User: The target is a DUF1922 domain-containing protein from Methanomicrobiales: MNSCTYYTYIVYLIIRCPGCLSFTYVDKYQKWKLCPVCSETINPGKVQVYLDVETPSEAEIITRQLQKYLKEKRKKDLDEEEIQQIREEYAGWVRSHPPV

The starting design is an 83-residue minibinder: MSVVEQLAEILMEYMNMMESEAVKVAKIEVKRGITKEAVEIIKELFKEYEERGEMDDENLGEVFKEVIKKAKEAGKKKKEEES

Here is the predicted structure of the unmutated complex.
Amino acid sequence: MNSCTYYTYIVYLIIRCPGCLSFTYVDKYQKWKLCPVCSETINPGKVQVYLDVETPSEAEIITRQLQKYLKEKRKKDLDEEEIQQIREEYAGWVRSHPPV
Amino acid sequence: MSVVEQLAEILMEYMNMMESEAVKVAKIEVKRGITKEAVEIIKELFKEYEERGEMDDENLGEVFKEVIKKAKEAGKKKKEEES
Repeated sequence: MNSCTYYTYIVYLIIRCPGCLSFTYVDKYQKWKLCPVCSETINPGKVQVYLDVETPSEAEIITRQLQKYLKEKRKKDLDEEEIQQIREEYAGWVRSHPPV
Repeated sequence: MSVVEQLAEILMEYMNMMESEAVKVAKIEVKRGITKEAVEIIKELFKEYEERGEMDDENLGEVFKEVIKKAKEAGKKKKEEES
């Protein structure tokens, strides 16, 4: 067991399920994800990564917000500018909020 | 235990899934036709893959797909023979 005073930094990847297009997330080091909406097997290495986040709580919030945004704007996907803006906003948020 | 709970427990044990996600996936698969008989077959198939050394973390997603497919096919055959 690793010492309780030494943890590796855990990162979660925000991705979209290729089967149902729902936003979801996965541990960066996990090689597979079973989609909790449609049970599709996702290869995290073969899908677009929208954002790296530090906690599962952040991942839950962001996936929900992105899904809602696309639905409300009637968009099929985020464009490159939107993705870059989200990454910059999250980076700024992290700088002002310590990890939980 | 319900069929969903039995399948979720297997996913937690063999695929190291968190309970909340294991339950969600199990609900989907049961809704799509996984029966109690199929769950018993799923457990045995996971044991076989584990014994053959085919349960590497890199392959677990594909193992899941294969196990579900095989268990549905085997469960259908078993049910037809008993009916």

Where do they meet?

Model: Mainly along target residues Lys31 to Thr41. Binder Met15, Met17, Val25, Leu60 and Phe64 cover the target's hydrophobic Trp32 and Leu34, while binder helix 2 runs past target Pro36 to Ser39. All structures and binding outcomes here are computed, not measured.

User: Is complex formation favoured or disfavoured by M15I/I28Y/R32H?

Model: Strongly disfavoured, the prediction says. Originally, binder Met15 touches target Trp32 and Leu34, binder Ile28 rests on target Val37 to Ser39, and binder Arg32 hydrogen-bonds to target Ser39 and the Cys38 backbone. The mutant cannot be placed reliably, so the damaging swap is unclear.

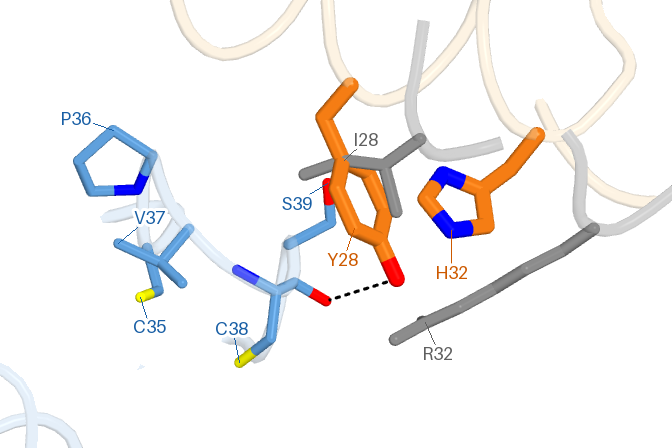
I28Y/R32H beside target Cys35 to Ser39, with old side chains gray, new ones orange and target residues blue. Each close-up shows one of several predicted models, with close polar atoms joined by dashes; a bond that most other predictions lack is treated as absent in the text.

User: Is I28R/E37K worth synthesizing for tighter binding?

Model: No, it is predicted to bind far worse, with no dependable pose. Binder Glu37, on helix 3, has no lasting target contact, so suspicion falls on putting a long, charged arginine in binder Ile28's packing site.

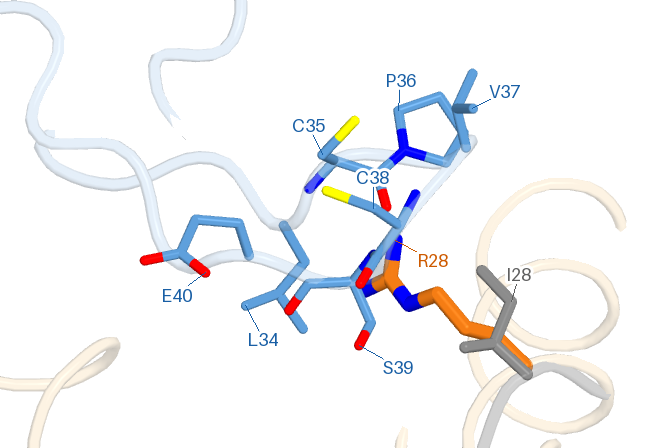
I28R, overlaid on the earlier design's pose, near target Leu34 to Glu40.

User: If V25L/I28E goes in, what happens to binding?

Model: Predicted binding decreases. On binder helix 2, Leu25 reaches beyond target Leu34 to Pro36 and Ser39, but binder Glu28 only grazes target Val37. Binder Glu29 and Arg32 lose hydrogen bonds to target Ser39 and Cys38, respectively, and new contacts elsewhere apparently cannot compensate.

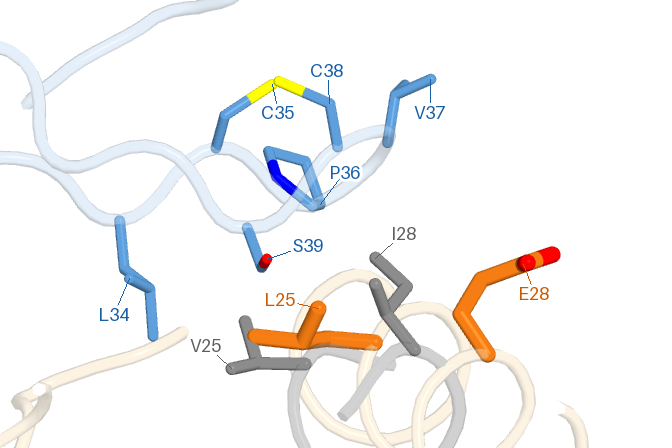
V25L/I28E beside target Leu34 to Ser39.

User: Were the binder to carry E21D/E58D, how would it fare?

Model: It is predicted to beat the start, becoming the incumbent, or best design so far. Binder residue 21, on helix 2, keeps its salt bridge to target Lys33, and binder loop residue 58 still meets target Lys31. Both acids shorten, but the unchanged contacts don't explain the gain.

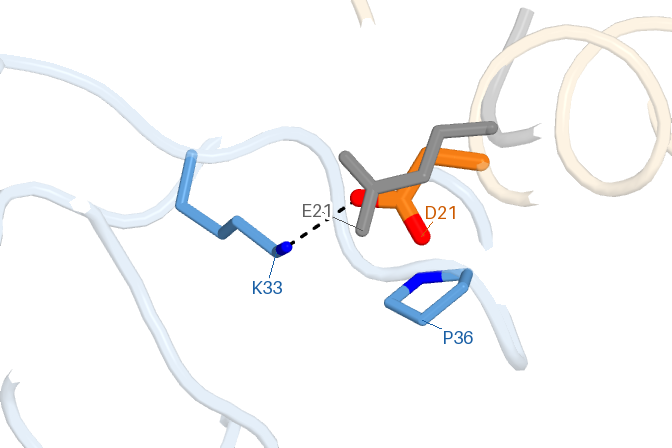
E21D with target Lys33 and Pro36.

User: Does M15F/M18L weaken or strengthen binding?

Model: It sharply weakens predicted binding. Binder loop residue Leu18 gains packing against target Tyr25 and Pro56, but binder residues 15 and 17 both leave target Trp32, and binder Gly61 loses its backbone hydrogen bond to target Thr41. Uncovering the tryptophan may be part of the cost.

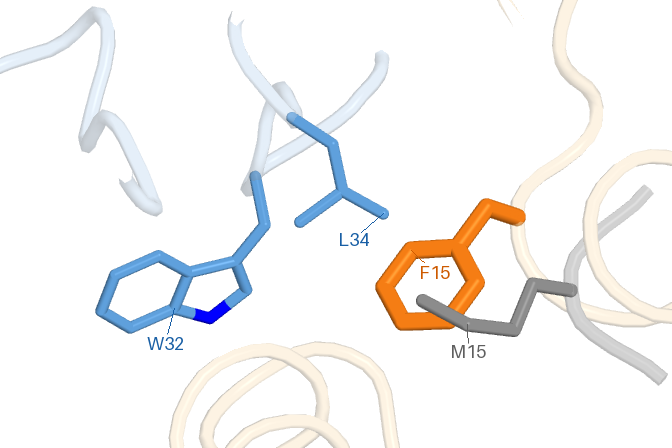
M15F with target Trp32 and Leu34.

User: Compared with the incumbent, does I28M/R32V improve binding?

Model: No, computed binding declines steeply, and no trustworthy pose emerges. Valine cannot reproduce binder Arg32's side-chain hydrogen bonds, and flexible methionine may fit target Val37 to Ser39 less snugly than branched isoleucine.

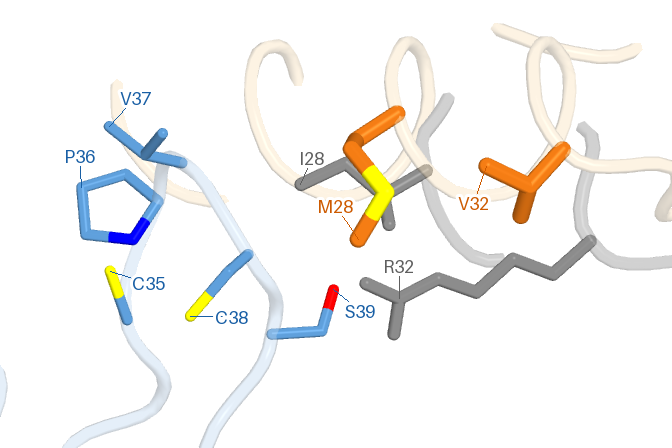
I28M/R32V beside target Cys35 to Ser39.

User: Does E29S/F64I favour or disfavour the complex?

Model: It heavily disfavours the modelled complex, leaving its geometry uncertain. In the incumbent, binder Glu29 hydrogen-bonds to target Ser39, and Phe64 on binder helix 4 covers target Leu34. The smaller replacements may fall short of those partners.

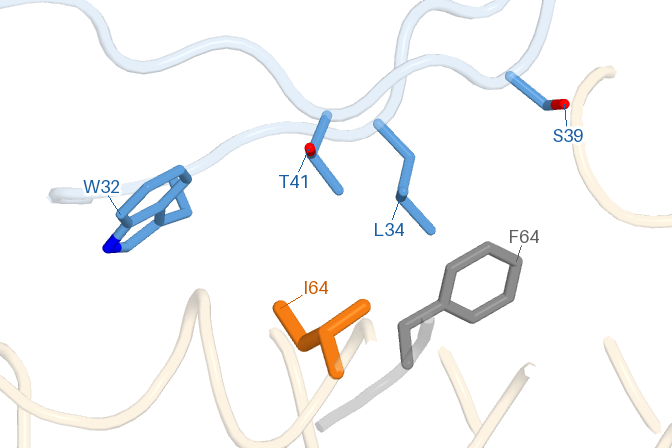
F64I with target Trp32, Leu34, Ser39 and Thr41.

User: Is I28V/D58E/F64Y worth making for a tighter grip?

Model: No, it is expected to bind worse. Binder Val28 keeps only target Cys38, binder Glu58 hardly reaches target Lys31, and binder Met15 slips off target Leu34, although binder Tyr64 stays on it. The packing looks thinner, but no single swap can be blamed.

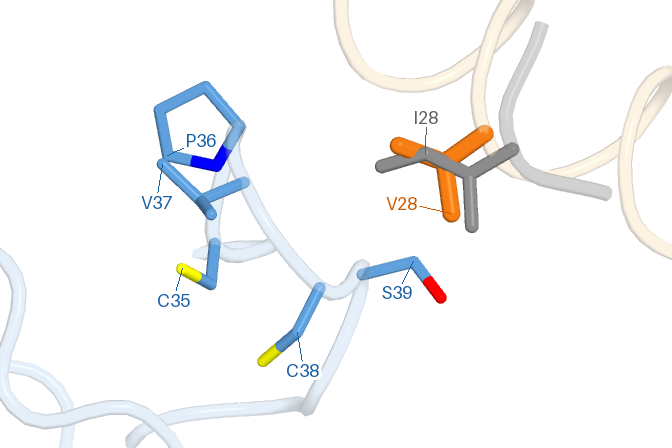
I28V beside target Cys35 to Ser39.

User: What happens to binding with I28R/D57Q?

Model: Predicted binding drops sharply, without a reliable pose. Binder loop residue Asp57 hydrogen-bonds to target Trp32 through its backbone, as glutamine could in principle. Arginine at binder position 28 is the likelier problem, having now accompanied two large losses.

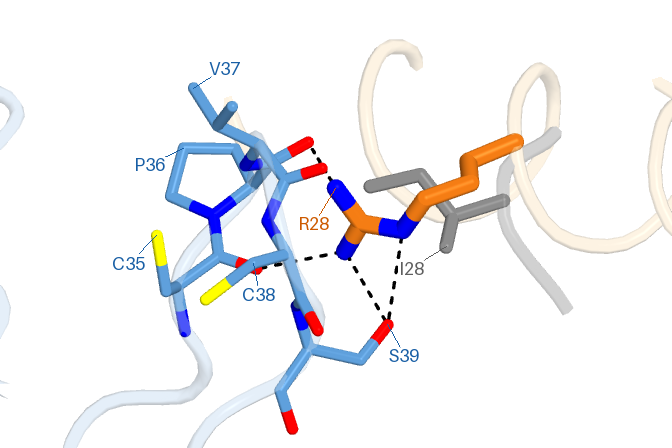
I28R beside target Cys35 to Ser39.

User: How would S20D/D58E fare against the incumbent?

Model: Likely worse, by the prediction. Binder Ser20, on helix 2, has no steady partner, whereas aspartate there sits near target Glu60 and may repel it. Lengthening binder Asp58 again coincides with a fainter contact to target Lys31.

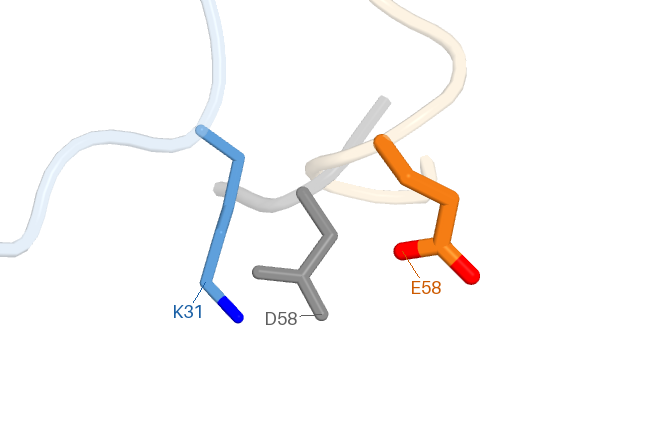
D58E with target Lys31.

User: Does M15F/M17E/D21Q weaken or strengthen binding?

Model: It strengthens predicted binding, and this mutant becomes the incumbent. Binder loop residue 17 trades hydrophobic packing for a salt bridge to target Lys33 and hydrogen bonds to target Gln30 and the Leu34 backbone. Binder Gln21, whose amide both donates and accepts, replaces a salt bridge with hydrogen bonds to target Tyr25, Lys33 and Glu60. On binder helix 1, Phe15 covers target Trp32 and Leu34, and its backbone bonds to target Gln30. That ring misses the tryptophan in M15F/M18L, so its fit seems to depend on its neighbours.

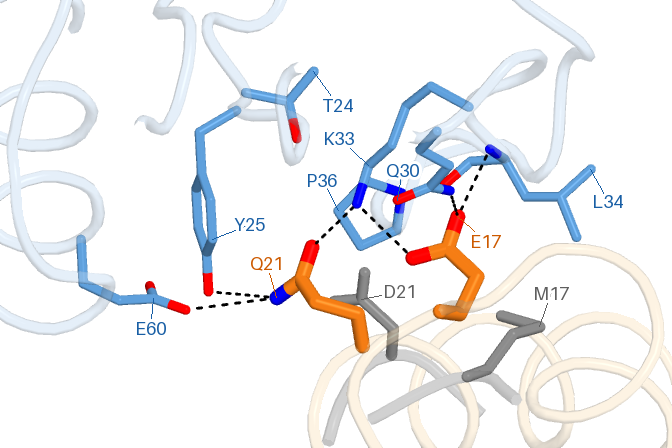
M17E/D21Q with target residues including Tyr25, Gln30, Lys33, Leu34 and Glu60.

User: Does F15M/Q21E improve on the incumbent?

Model: No, modelled binding declines greatly, with no convincing pose, although both swaps restore starting residues. The binder loses its ring over target Trp32 and Leu34. With binder Glu17 now present, another acid may also concentrate too much negative charge near target Glu60.

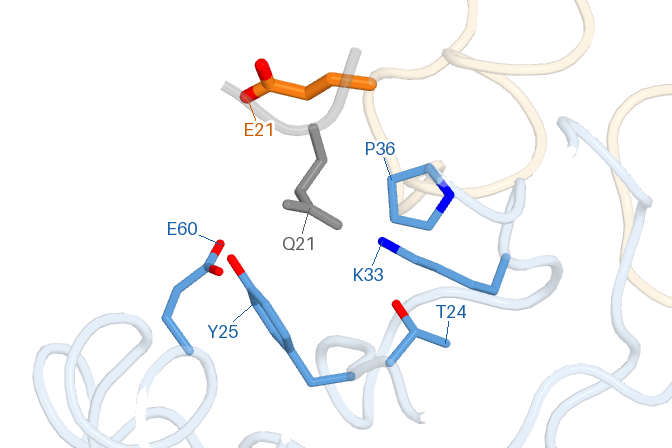
Q21E, overlaid on the earlier design's pose, near target Tyr25, Lys33 and Glu60.

User: Is complex formation favoured by D58P/F64Q?

Model: It is predicted to be strongly disfavoured. Binder Phe64 lies against target Leu34 and Thr41, while polar glutamine merely brushes target Trp32 and Leu34. Binder Asp57 also loses its hold on target Lys31 and Trp32, perhaps because the adjacent proline reshapes the loop.

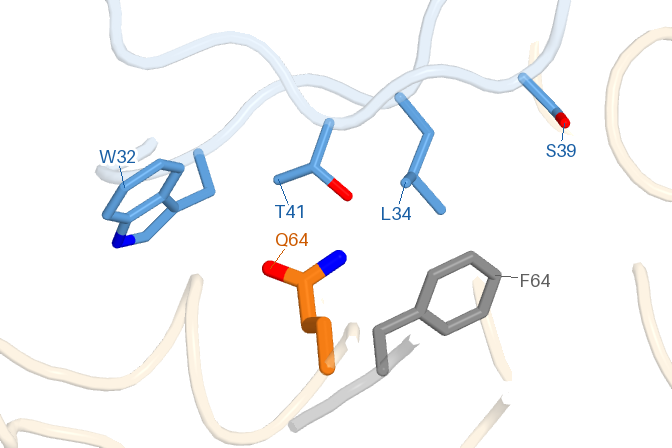
F64Q with target Trp32, Leu34, Ser39 and Thr41.

User: Would F15I/E17M/E29T be worth synthesizing?

Model: No, expected binding is far worse, and the pose is unresolved. Methionine cannot make binder Glu17's salt bridge to target Lys33, isoleucine offers target Trp32 less surface, and threonine may not reach target Ser39. Any of these could contribute.

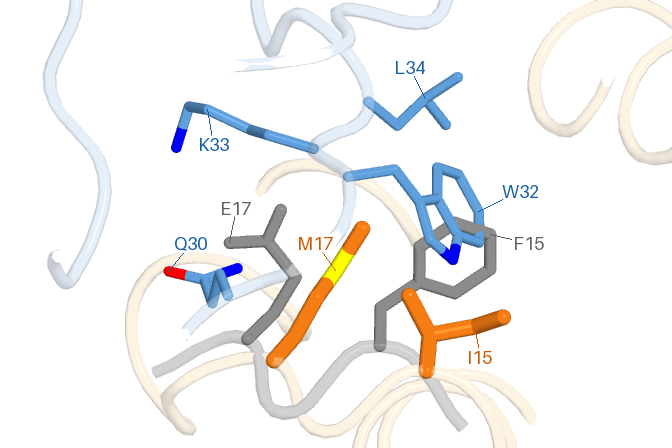
F15I/E17M with target Gln30, Trp32, Lys33 and Leu34.

User: With M18L/F64Y, what happens to binding?

Model: Predicted binding increases, making this the incumbent. Binder residue 18 keeps target Pro56 but leaves target Tyr12, while binder Tyr64 preserves aromatic packing on target Leu34 and Thr41. No new contact explains the gain. Each swap also appears in an earlier losing mutant, suggesting that context matters.

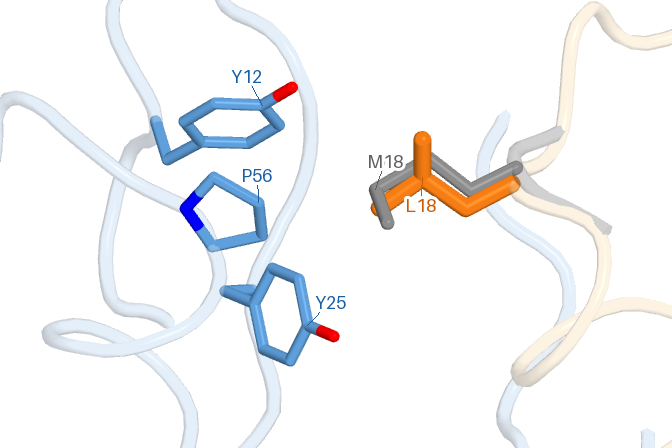
M18L with target Tyr12, Tyr25 and Pro56.

User: Were the binder to carry L11I/R32K, how would it compare?

Model: About on par in the prediction, so the incumbent stays. Ile11, on binder helix 1, touches target Leu34 just as leucine does. Binder Lys32, another long, positive donor, retains the hydrogen bonds to target Cys38 and Ser39.

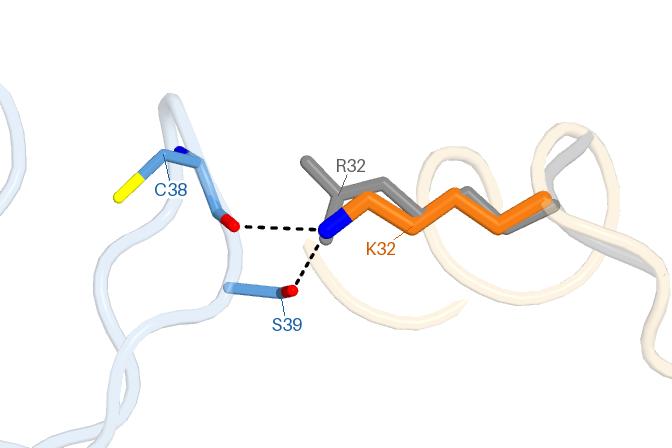
R32K with target Cys38 and Ser39.

User: Does I28V/R52K/A74E weaken or strengthen binding?

Model: Neither; computed binding is about steady, and the swaps are not kept. Binder Val28 again touches only target Cys38, but added packing by binder Val25, Glu29 and Arg32 may compensate. Binder positions 52 and 74, on helices 3 and 4, make no lasting target contact before or after.

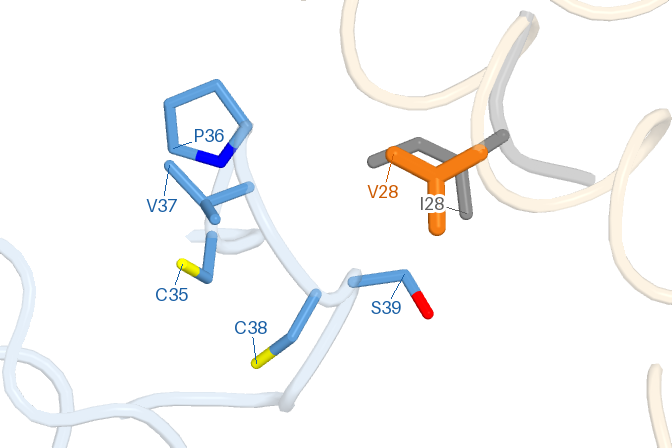
I28V beside target Cys35 to Ser39.

User: Which design is best overall?

Model: The incumbent, carrying M15F/M17E/M18L/E21Q/E58D/F64Y, has a confidently modelled interface and far better predicted binding than the start: MSVVEQLAEILMEYFNELESQAVKVAKIEVKRGITKEAVEIIKELFKEYEERGEMDDDNLGEVYKEVIKKAKEAGKKKKEEES

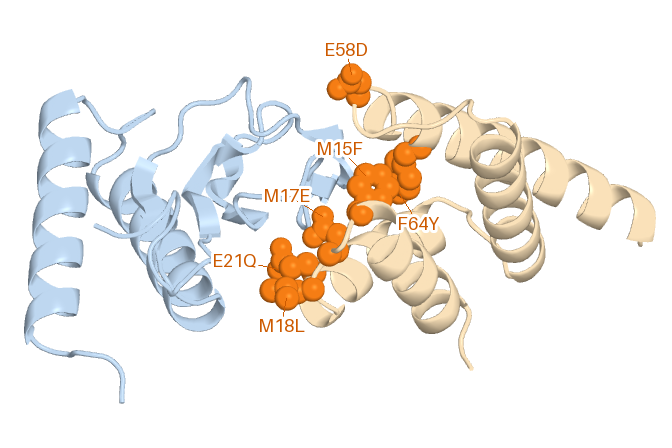
The final complex, with the target pale blue, the binder pale orange and side chains differing from the start as orange spheres.

User: What does this target want from a binder?

Model: The predictions favour hydrophobic cover over target Trp32 and Leu34, with aromatic rings at binder positions 15 and 64 supported by Leu11, Val25 and Leu60. Beside it, they favour an acid at binder position 17 with a neutral amide at 21, together engaging target Tyr25, Gln30, Lys33 and Glu60. Target Val37 to Ser39 appears best served by a compact, branched hydrophobe at binder position 28, glutamate at 29, and arginine or lysine at 32.

They argue against bulky or charged residues at binder position 28, short ones at 32, nonaromatic ones at 64, proline at 58, and extra acids near target Glu60. Every mutant combines swaps, so each of these preferences remains an inference.